Designing an antibody Fv against a HicB family antitoxin

Our target is a type II toxin-antitoxin system HicB family antitoxin from Alphaproteobacteria: MKRYRGFVPDIWWEEDDAAFHGRVSNVSDMIHFSAGSMTELQNAFEDSVDDYLEFCAEKGIEPKKPYSGRLALRLDPEVHAMADEAAKRTGRSLNQWIMDTVSEAASAENDRRRIRIRNR

Our starting Fv, numbered sequentially along each chain: VH: QVQLVQSGAEMKKPGSSVKVSCKASGGKKNISEVDWVRQAPGQGLEWMGGIIPHLGTTKYAEKFQGRLTITADRATNTAYMELSSLRFEDTAIYYCARIEYRPMGPGGMHYWGQGTLVTVSS VL: DIVMTQSPLSLPVTPGEPASISCRSNQSVYDSRFGNLLNWYLQRPGQSPQVLIYFASKRYPGVPDRFSGSGSGTDFTLKISRVEAEDVGVYYCMQKLNRRYTFGPGTKVDIK

A model of the two together, with the target as the first chain:
Amino acid sequence: MKRYRGFVPDIWWEEDDAAFHGRVSNVSDMIHFSAGSMTELQNAFEDSVDDYLEFCAEKGIEPKKPYSGRLALRLDPEVHAMADEAAKRTGRSLNQWIMDTVSEAASAENDRRRIRIRNR
Amino acid sequence: QVQLVQSGAEMKKPGSSVKVSCKASGGKKNISEVDWVRQAPGQGLEWMGGIIPHLGTTKYAEKFQGRLTITADRATNTAYMELSSLRFEDTAIYYCARIEYRPMGPGGMHYWGQGTLVTVSS
Amino acid sequence: DIVMTQSPLSLPVTPGEPASISCRSNQSVYDSRFGNLLNWYLQRPGQSPQVLIYFASKRYPGVPDRFSGSGSGTDFTLKISRVEAEDVGVYYCMQKLNRRYTFGPGTKVDIK
Repeated sequence: MKRYRGFVPDIWWEEDDAAFHGRVSNVSDMIHFSAGSMTELQNAFEDSVDDYLEFCAEKGIEPKKPYSGRLALRLDPEVHAMADEAAKRTGRSLNQWIMDTVSEAASAENDRRRIRIRNR
Repeated sequence: QVQLVQSGAEMKKPGSSVKVSCKASGGKKNISEVDWVRQAPGQGLEWMGGIIPHLGTTKYAEKFQGRLTITADRATNTAYMELSSLRFEDTAIYYCARIEYRPMGPGGMHYWGQGTLVTVSS
Repeated sequence: DIVMTQSPLSLPVTPGEPASISCRSNQSVYDSRFGNLLNWYLQRPGQSPQVLIYFASKRYPGVPDRFSGSGSGTDFTLKISRVEAEDVGVYYCMQKLNRRYTFGPGTKVDIK
């Protein structure tokens, strides 16, 4: 599925409904959509994003901005070097190694809180 | 912003059926769920079943399977429940409740109708 | 079937004091996509129920911040930091796993 206005969809098939469901994966607010076909699902996703933004405007609520996945980091030079060496040992770029490491740590924290967000 | 208006009170005899309507106004979105919840006099809330009108899918509590039918008319934004083979213990206030799928998804029963009293007596 | 229990079933309160209501399910109501599928409702005398809390801990827009929800899995709590006269009524928890809803038996909150 295509991104819309910076929002990223995450979808699944729901057997009990015989339908596709989805949520926006890169914002902390719950934005959900569903449709009976993949063709309809893209429209449902875009409509749900528009509805979310309209709801926020009507209620005077600041909408959550979608996470871009871009982050500026400041690391101690020693930590930076150790991370770069670890990435090289495993055949990964520094960016990929950091992403994998942060993903694992975040997942472990979510497991302790018994909260899981599906990634697809 | 969404208002749910239910049909009026019903007096019924044992063994008959009742059909209650629930019309929504203000919210003409295709993504919603409508659920039916009843409350017998002096008792708590009891979920009966629900429908997602744009998908046509229904679910029923096991207790009502076989006697409860939930339908929806998308053109009029109206949901219906029909309960057959009525018994004295079916005397209750019947509520419809609507879940907005957008933006909250299956987050809760956000809007409730005013309730419909169904009295089953001989 | 998921069975919900509440404690206490009757809760006399003094205005200005805190109140706490417990809700327990006989199996986890956690969903890997949505988290804890538990809501709290208030039914004031002579009125239809209204939602207070969804996803265990999120307040519905317009609900006063003296209401808070917490818990996970099988054990949940609704707290009122300072009870007001308008808080009188019956409080229900409800689980919503797989669109199959079960209400707790209710906790009647009343002013002493």

Nothing here is measured: all structures and binding effects are computational predictions.

We begin with VH I99->T, and predicted affinity rises far above that of the starting design. Neither side chain at this CDR-H3 position holds a steady target contact. But the pose shifts: VH H54 hydrogen-bonds to the backbone of target S34, and VH R102 reaches target F55, although VH E100 nears the like-charged target D51. The benefit seems indirect, perhaps through how the loop sits. This becomes our reference, the design we build on and compare against.

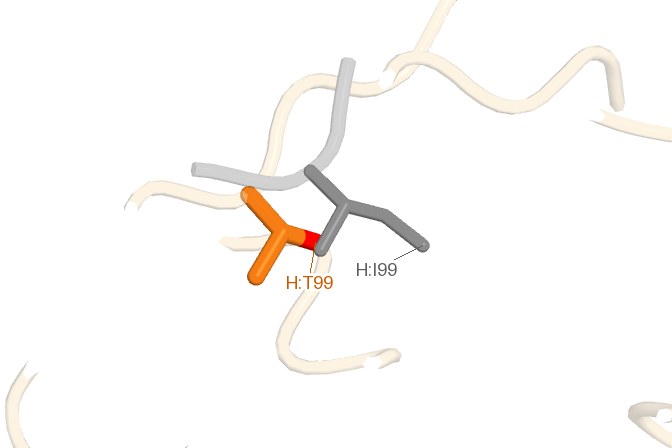
VH I99->T, with no target residue close enough to draw; close-ups show old side chains in gray, new ones in orange and target residues in blue. In every panel, a dashed line is a polar contact in that particular model; the text goes by what most predictions agree on, which may be fewer bonds.

The VL P61->S design is predicted to bind more weakly than the reference. The CDR-L2 proline rests against target F55, K59 and I61, while serine only grazes K59. Losing that nonpolar ring likely costs useful packing, so proline stays.

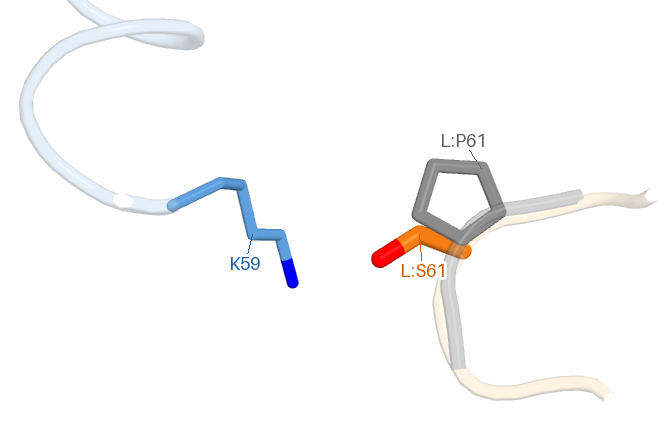
VL P61->S beside target K59, with the old binder laid onto the new pose.

With VL G35->L, the binder likely ranks alongside the reference. Neither residue at this CDR-L1 position steadily touches the target. VH P103 loses its contact with target D29, apparently at little cost. We keep glycine.

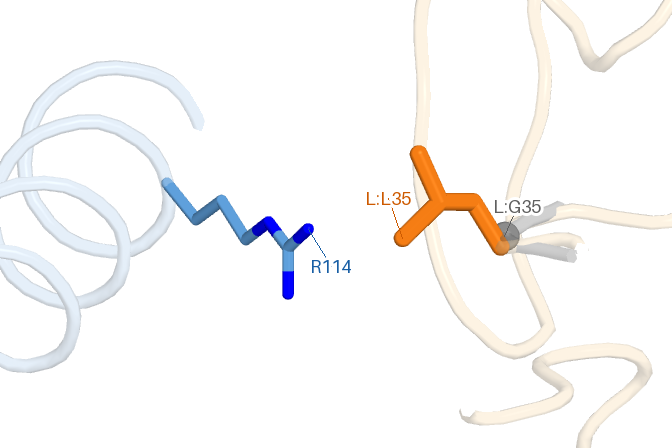
VL G35->L near target R114.

Next is VH G105->L, and the predicted verdict is strongly destabilizing for binding. This CDR-H3 glycine brushes target M30 and H32, and leucine packs against H32. The added contact does not explain the loss; perhaps the loop needs glycine's flexibility or small size.

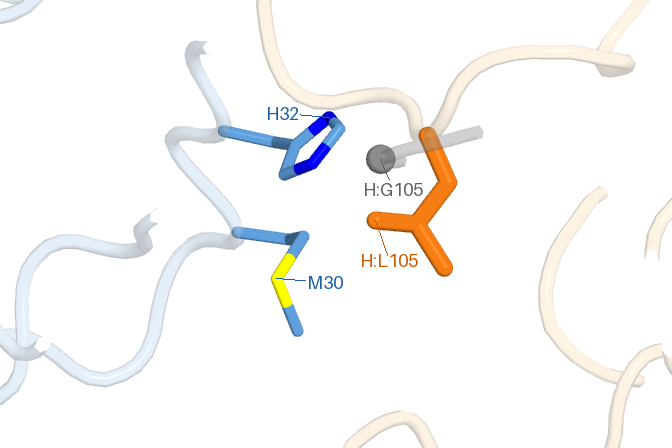
VH G105->L with target M30 and H32.

The computed affinity of VH P103->S stays level with the reference. In CDR-H3, proline's contacts with target D29 and F55 give way to serine's with I31 and Y52, while VH R102 leaves target F55 and VH E100 moves away from target D51. These exchanges may roughly cancel, and we keep the reference.

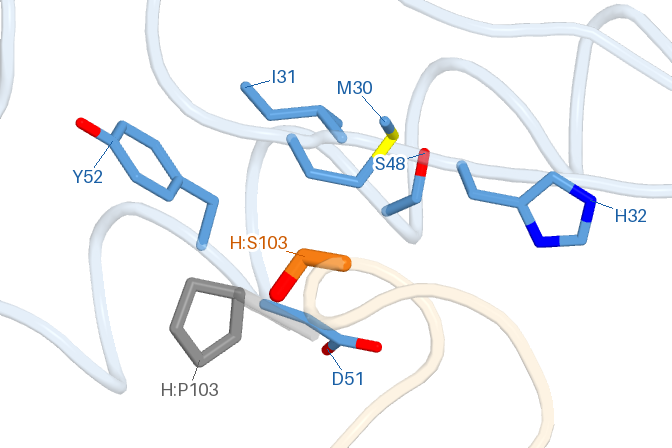
VH P103->S with target I31, Y52 and neighbors, the old binder laid onto the new pose.

VH G105->Y is expected to show weaker binding than the reference. Tyrosine merely skims target H32, and a new contact between VH E100 and target F55 does not rescue the design. Tyrosine is larger than leucine yet costs less, so the loss of glycine itself may matter more than bulk.

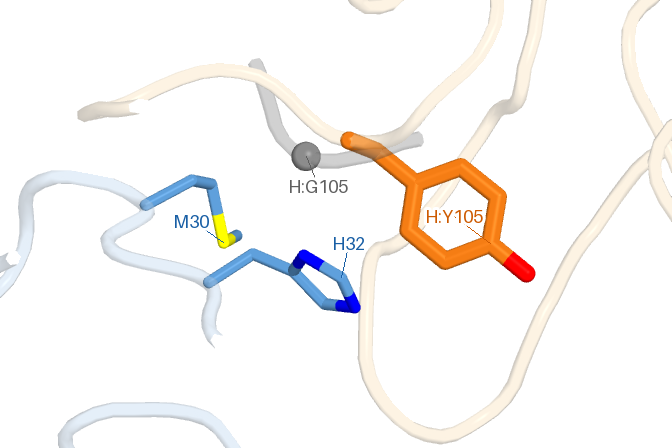
VH G105->Y with target M30 and H32.

With VL G35->Y, the binder likely ranks below the reference. Where glycine makes no steady contact, tyrosine grazes target R23 and M30, and elsewhere VH N30 meets target D47. The contacts give no clear cause, though a rigid ring may fit less easily here than leucine.

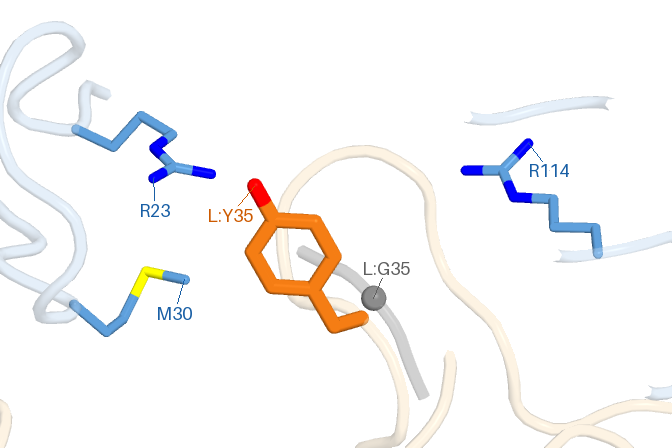
VL G35->Y with target R23, M30 and R114.

Now take VH P103->F, which is predicted to stabilize binding. Proline touches target D29 and F55; phenylalanine, in a shifted pose, lies against I31, D51, Y52 and F55 and makes a backbone-to-backbone hydrogen bond with H32. VH Y101 replaces VH R102 against target F55, and VH E100 withdraws from target D51. The ring plausibly fills this largely hydrophobic patch better than proline or serine can. This is our new reference.

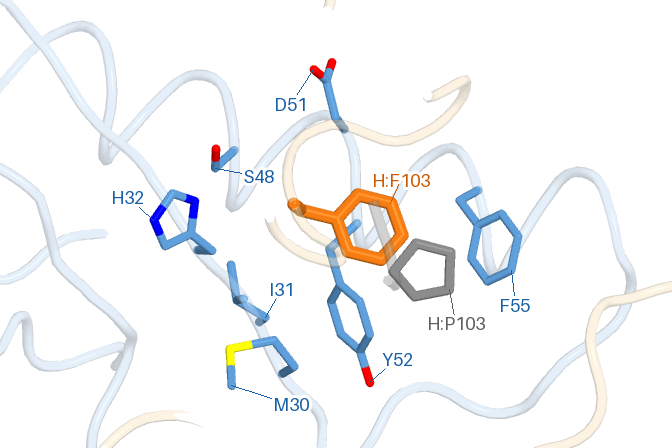
VH P103->F with target I31, H32, D51, Y52 and F55, the old binder laid onto the new pose.

With VH L55->K/M104->W, modelled affinity sinks far below the reference. The CDR-H2 leucine covers target D17, A19, S34 and A35, but lysine keeps only A19. In CDR-H3, tryptophan meets target F55 just as methionine does. The pose moves, and VH H54 loses its hydrogen bond to target S34. A charge seems ill suited to the alanine patch, but we cannot separate the two substitutions, and we keep neither.

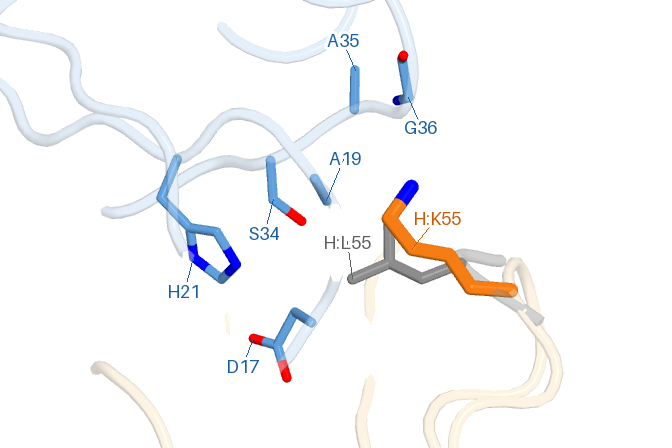
VH L55->K with target D17, A19, S34 and A35.

VH R102->F is expected to bind on par with the reference. In the reference, this CDR-H3 arginine hardly reaches target H32, whereas phenylalanine settles against D51, Y52 and F55. VH K28 also gains target D51, and VL P61 gains target I61. An aromatic ring seems to suit this surface, yet the extra contacts bring no clear predicted gain, and the reference stands.

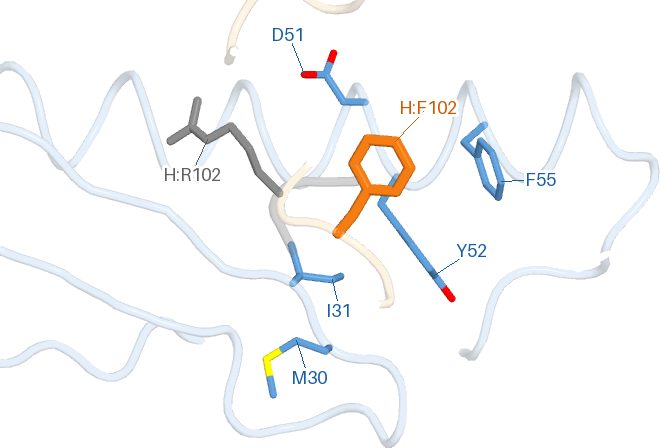
VH R102->F with target D51, Y52 and F55, the old binder laid onto the new pose.

With VH L55->I, the binder likely ranks alongside the reference. Isoleucine keeps target A19, S34 and A35 but lets go of D17, which picks up a hydrogen bond to its backbone from VH T57 and a salt bridge from VH K59. A similarly sized hydrophobic side chain apparently does the same job. Leucine stays.

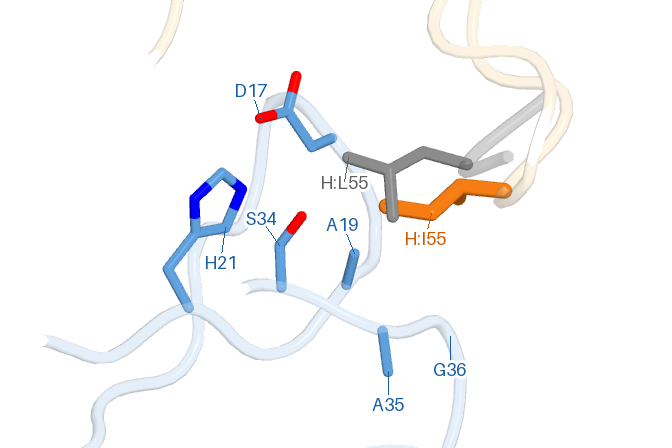
VH L55->I with target D17, A19, S34 and A35.

For VH K28->R/Y101->E, the computed verdict is destabilizing for binding. In CDR-H1, arginine forms a salt bridge with target D51, where lysine has no steady contact. In CDR-H3, tyrosine's packing against target F55 gives way to glutamate's glancing contact with H32 and S34. The pose shifts, and VH F103 loses both target I31 and its backbone bond to H32. Trading a ring for a negative charge near an acidic helix may outweigh the salt bridge, but neither substitution is tested alone. We drop both.

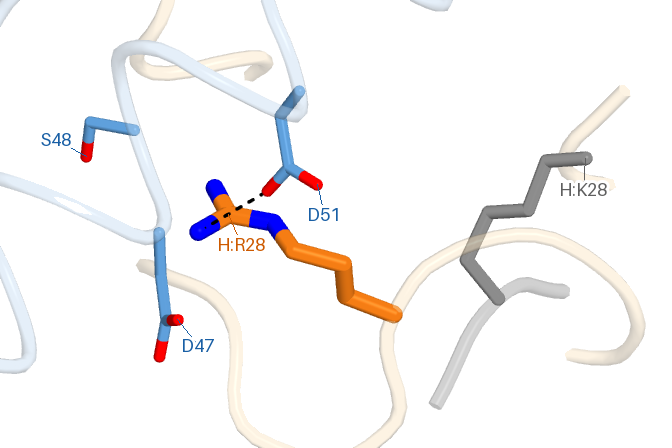
VH K28->R with target D47, S48 and D51.

The predicted affinity of VH L55->T falls far below the reference. Threonine holds none of leucine's contacts, and VH H54 again loses its hydrogen bond to target S34. The salt bridge from VH K59 to target D17 appears but does not compensate. Set beside isoleucine, threonine looks too small and polar to cover the alanine patch.

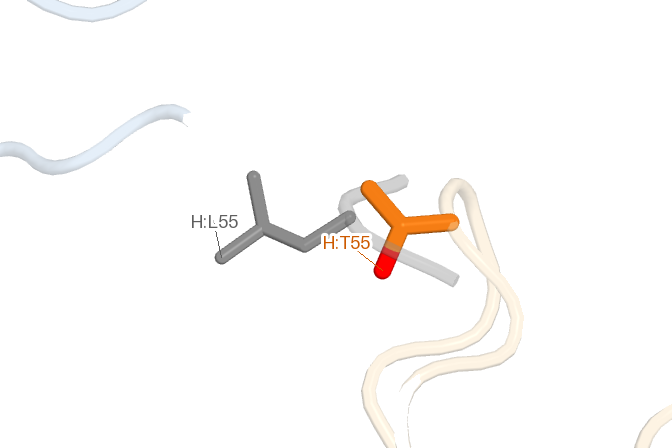
VH L55->T, with the old binder laid onto the new pose and no target residue close enough to draw.

VL F34->Y is predicted to show binding on par with the reference. Both CDR-L1 rings sit against target W12, M30 and H32, and tyrosine adds a hydrogen bond to H32. That bond may only repay the cost of taking the hydroxyl out of water. We keep phenylalanine.

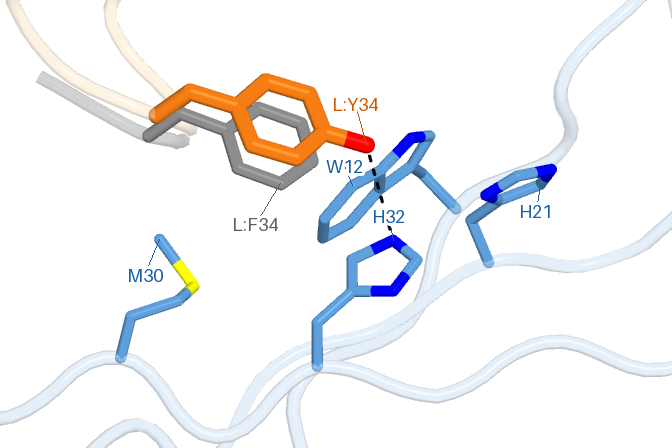
VL F34->Y with target W12, M30 and H32.

With VH R102->F/VL R33->I, the binder likely ranks above the reference. VH F102 again lies against target D51, Y52 and F55. In CDR-L1, isoleucine preserves arginine's packing on target W12 and its backbone hydrogen bond to R23, and adds packing against R23. As the pose shifts, the backbone bond to target H32 passes from VH F103 to VH Y101, and VH S32 also bonds to H32. Since VH R102->F alone looks neutral, the isoleucine appears to make the difference, at least alongside F102, perhaps by removing a positive charge beside target R23. Both substitutions enter the reference.

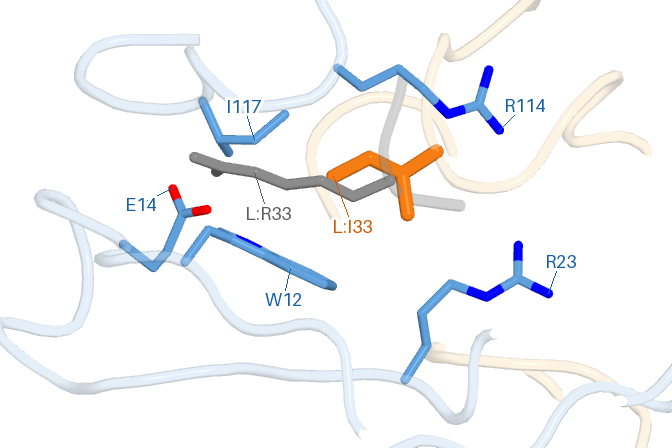
VL R33->I with target W12, R23 and neighbors.

Then comes VH G107->S, predicted to be strongly destabilizing for binding. Neither residue at this CDR-H3 position steadily contacts the target, yet VH S32 loses its hydrogen bond to target H32, VH T57 its bond to target D17, and VH K59 its packing on target D16. Glycine may permit a loop shape that serine disturbs, so it stays.

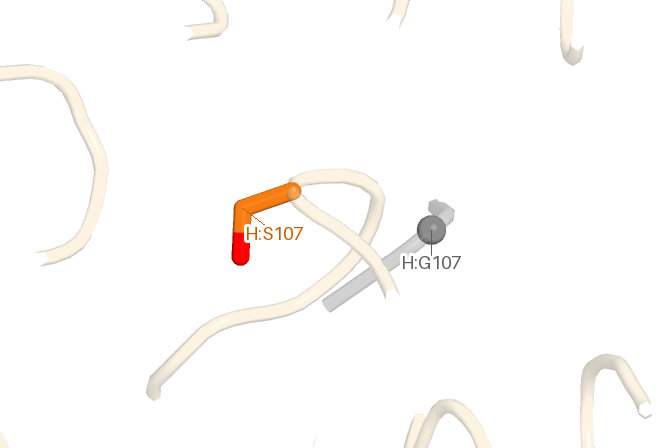
VH G107->S, with the old binder laid onto the new pose and no target residue close enough to draw.

The best design overall carries VH I99->T/R102->F/P103->F and VL R33->I. It is predicted to bind far better than the start, with a confidently modelled interface.

Its sequence is: VH: QVQLVQSGAEMKKPGSSVKVSCKASGGKKNISEVDWVRQAPGQGLEWMGGIIPHLGTTKYAEKFQGRLTITADRATNTAYMELSSLRFEDTAIYYCARTEYFFMGPGGMHYWGQGTLVTVSS VL: DIVMTQSPLSLPVTPGEPASISCRSNQSVYDSIFGNLLNWYLQRPGQSPQVLIYFASKRYPGVPDRFSGSGSGTDFTLKISRVEAEDVGVYYCMQKLNRRYTFGPGTKVDIK

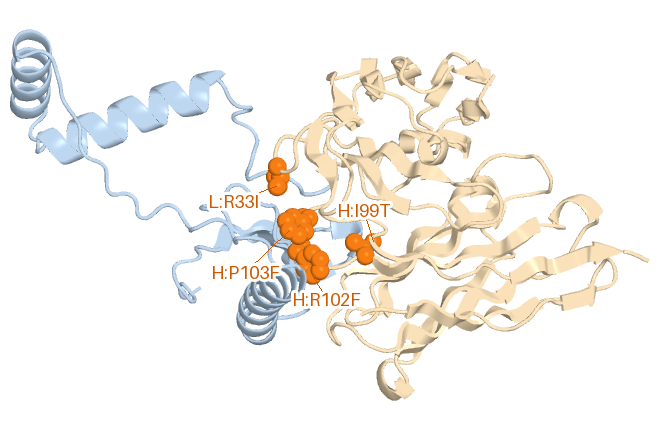
The whole final complex, with the target pale blue, the binder pale orange and side chains that differ from the start as orange spheres.

So what does this target want? The predictions favor aromatic packing against target Y52 and F55, supplied by VH F103 and F102, with CDR-H3 backbone hydrogen bonds to target M30 and H32 and VH Y101 lying against H32, F33 and S48. They favor leucine or isoleucine at VH 55 over target A19 and A35, next to the hydrogen bonds from VH H54 to target S34. In VL, they favor phenylalanine or tyrosine at 34 against target W12 and M30, isoleucine at 33 beside target R23 when paired with VH F102, and proline at 61. Around this core, the modelled salt bridges run from VH K28 to target E54 and E58, VH K59 to target D16, and VL R99 to target D17.

The predictions also favor residues that make little or no contact: threonine at VH 99 and glycine at VH 105 and 107. They argue against replacing those glycines, against a small polar residue at VH 55 and against tyrosine at VL 35, and, less certainly, against lysine at VH 55 or glutamate at VH 101. On this target, an extra contact alone does not guarantee better predicted binding.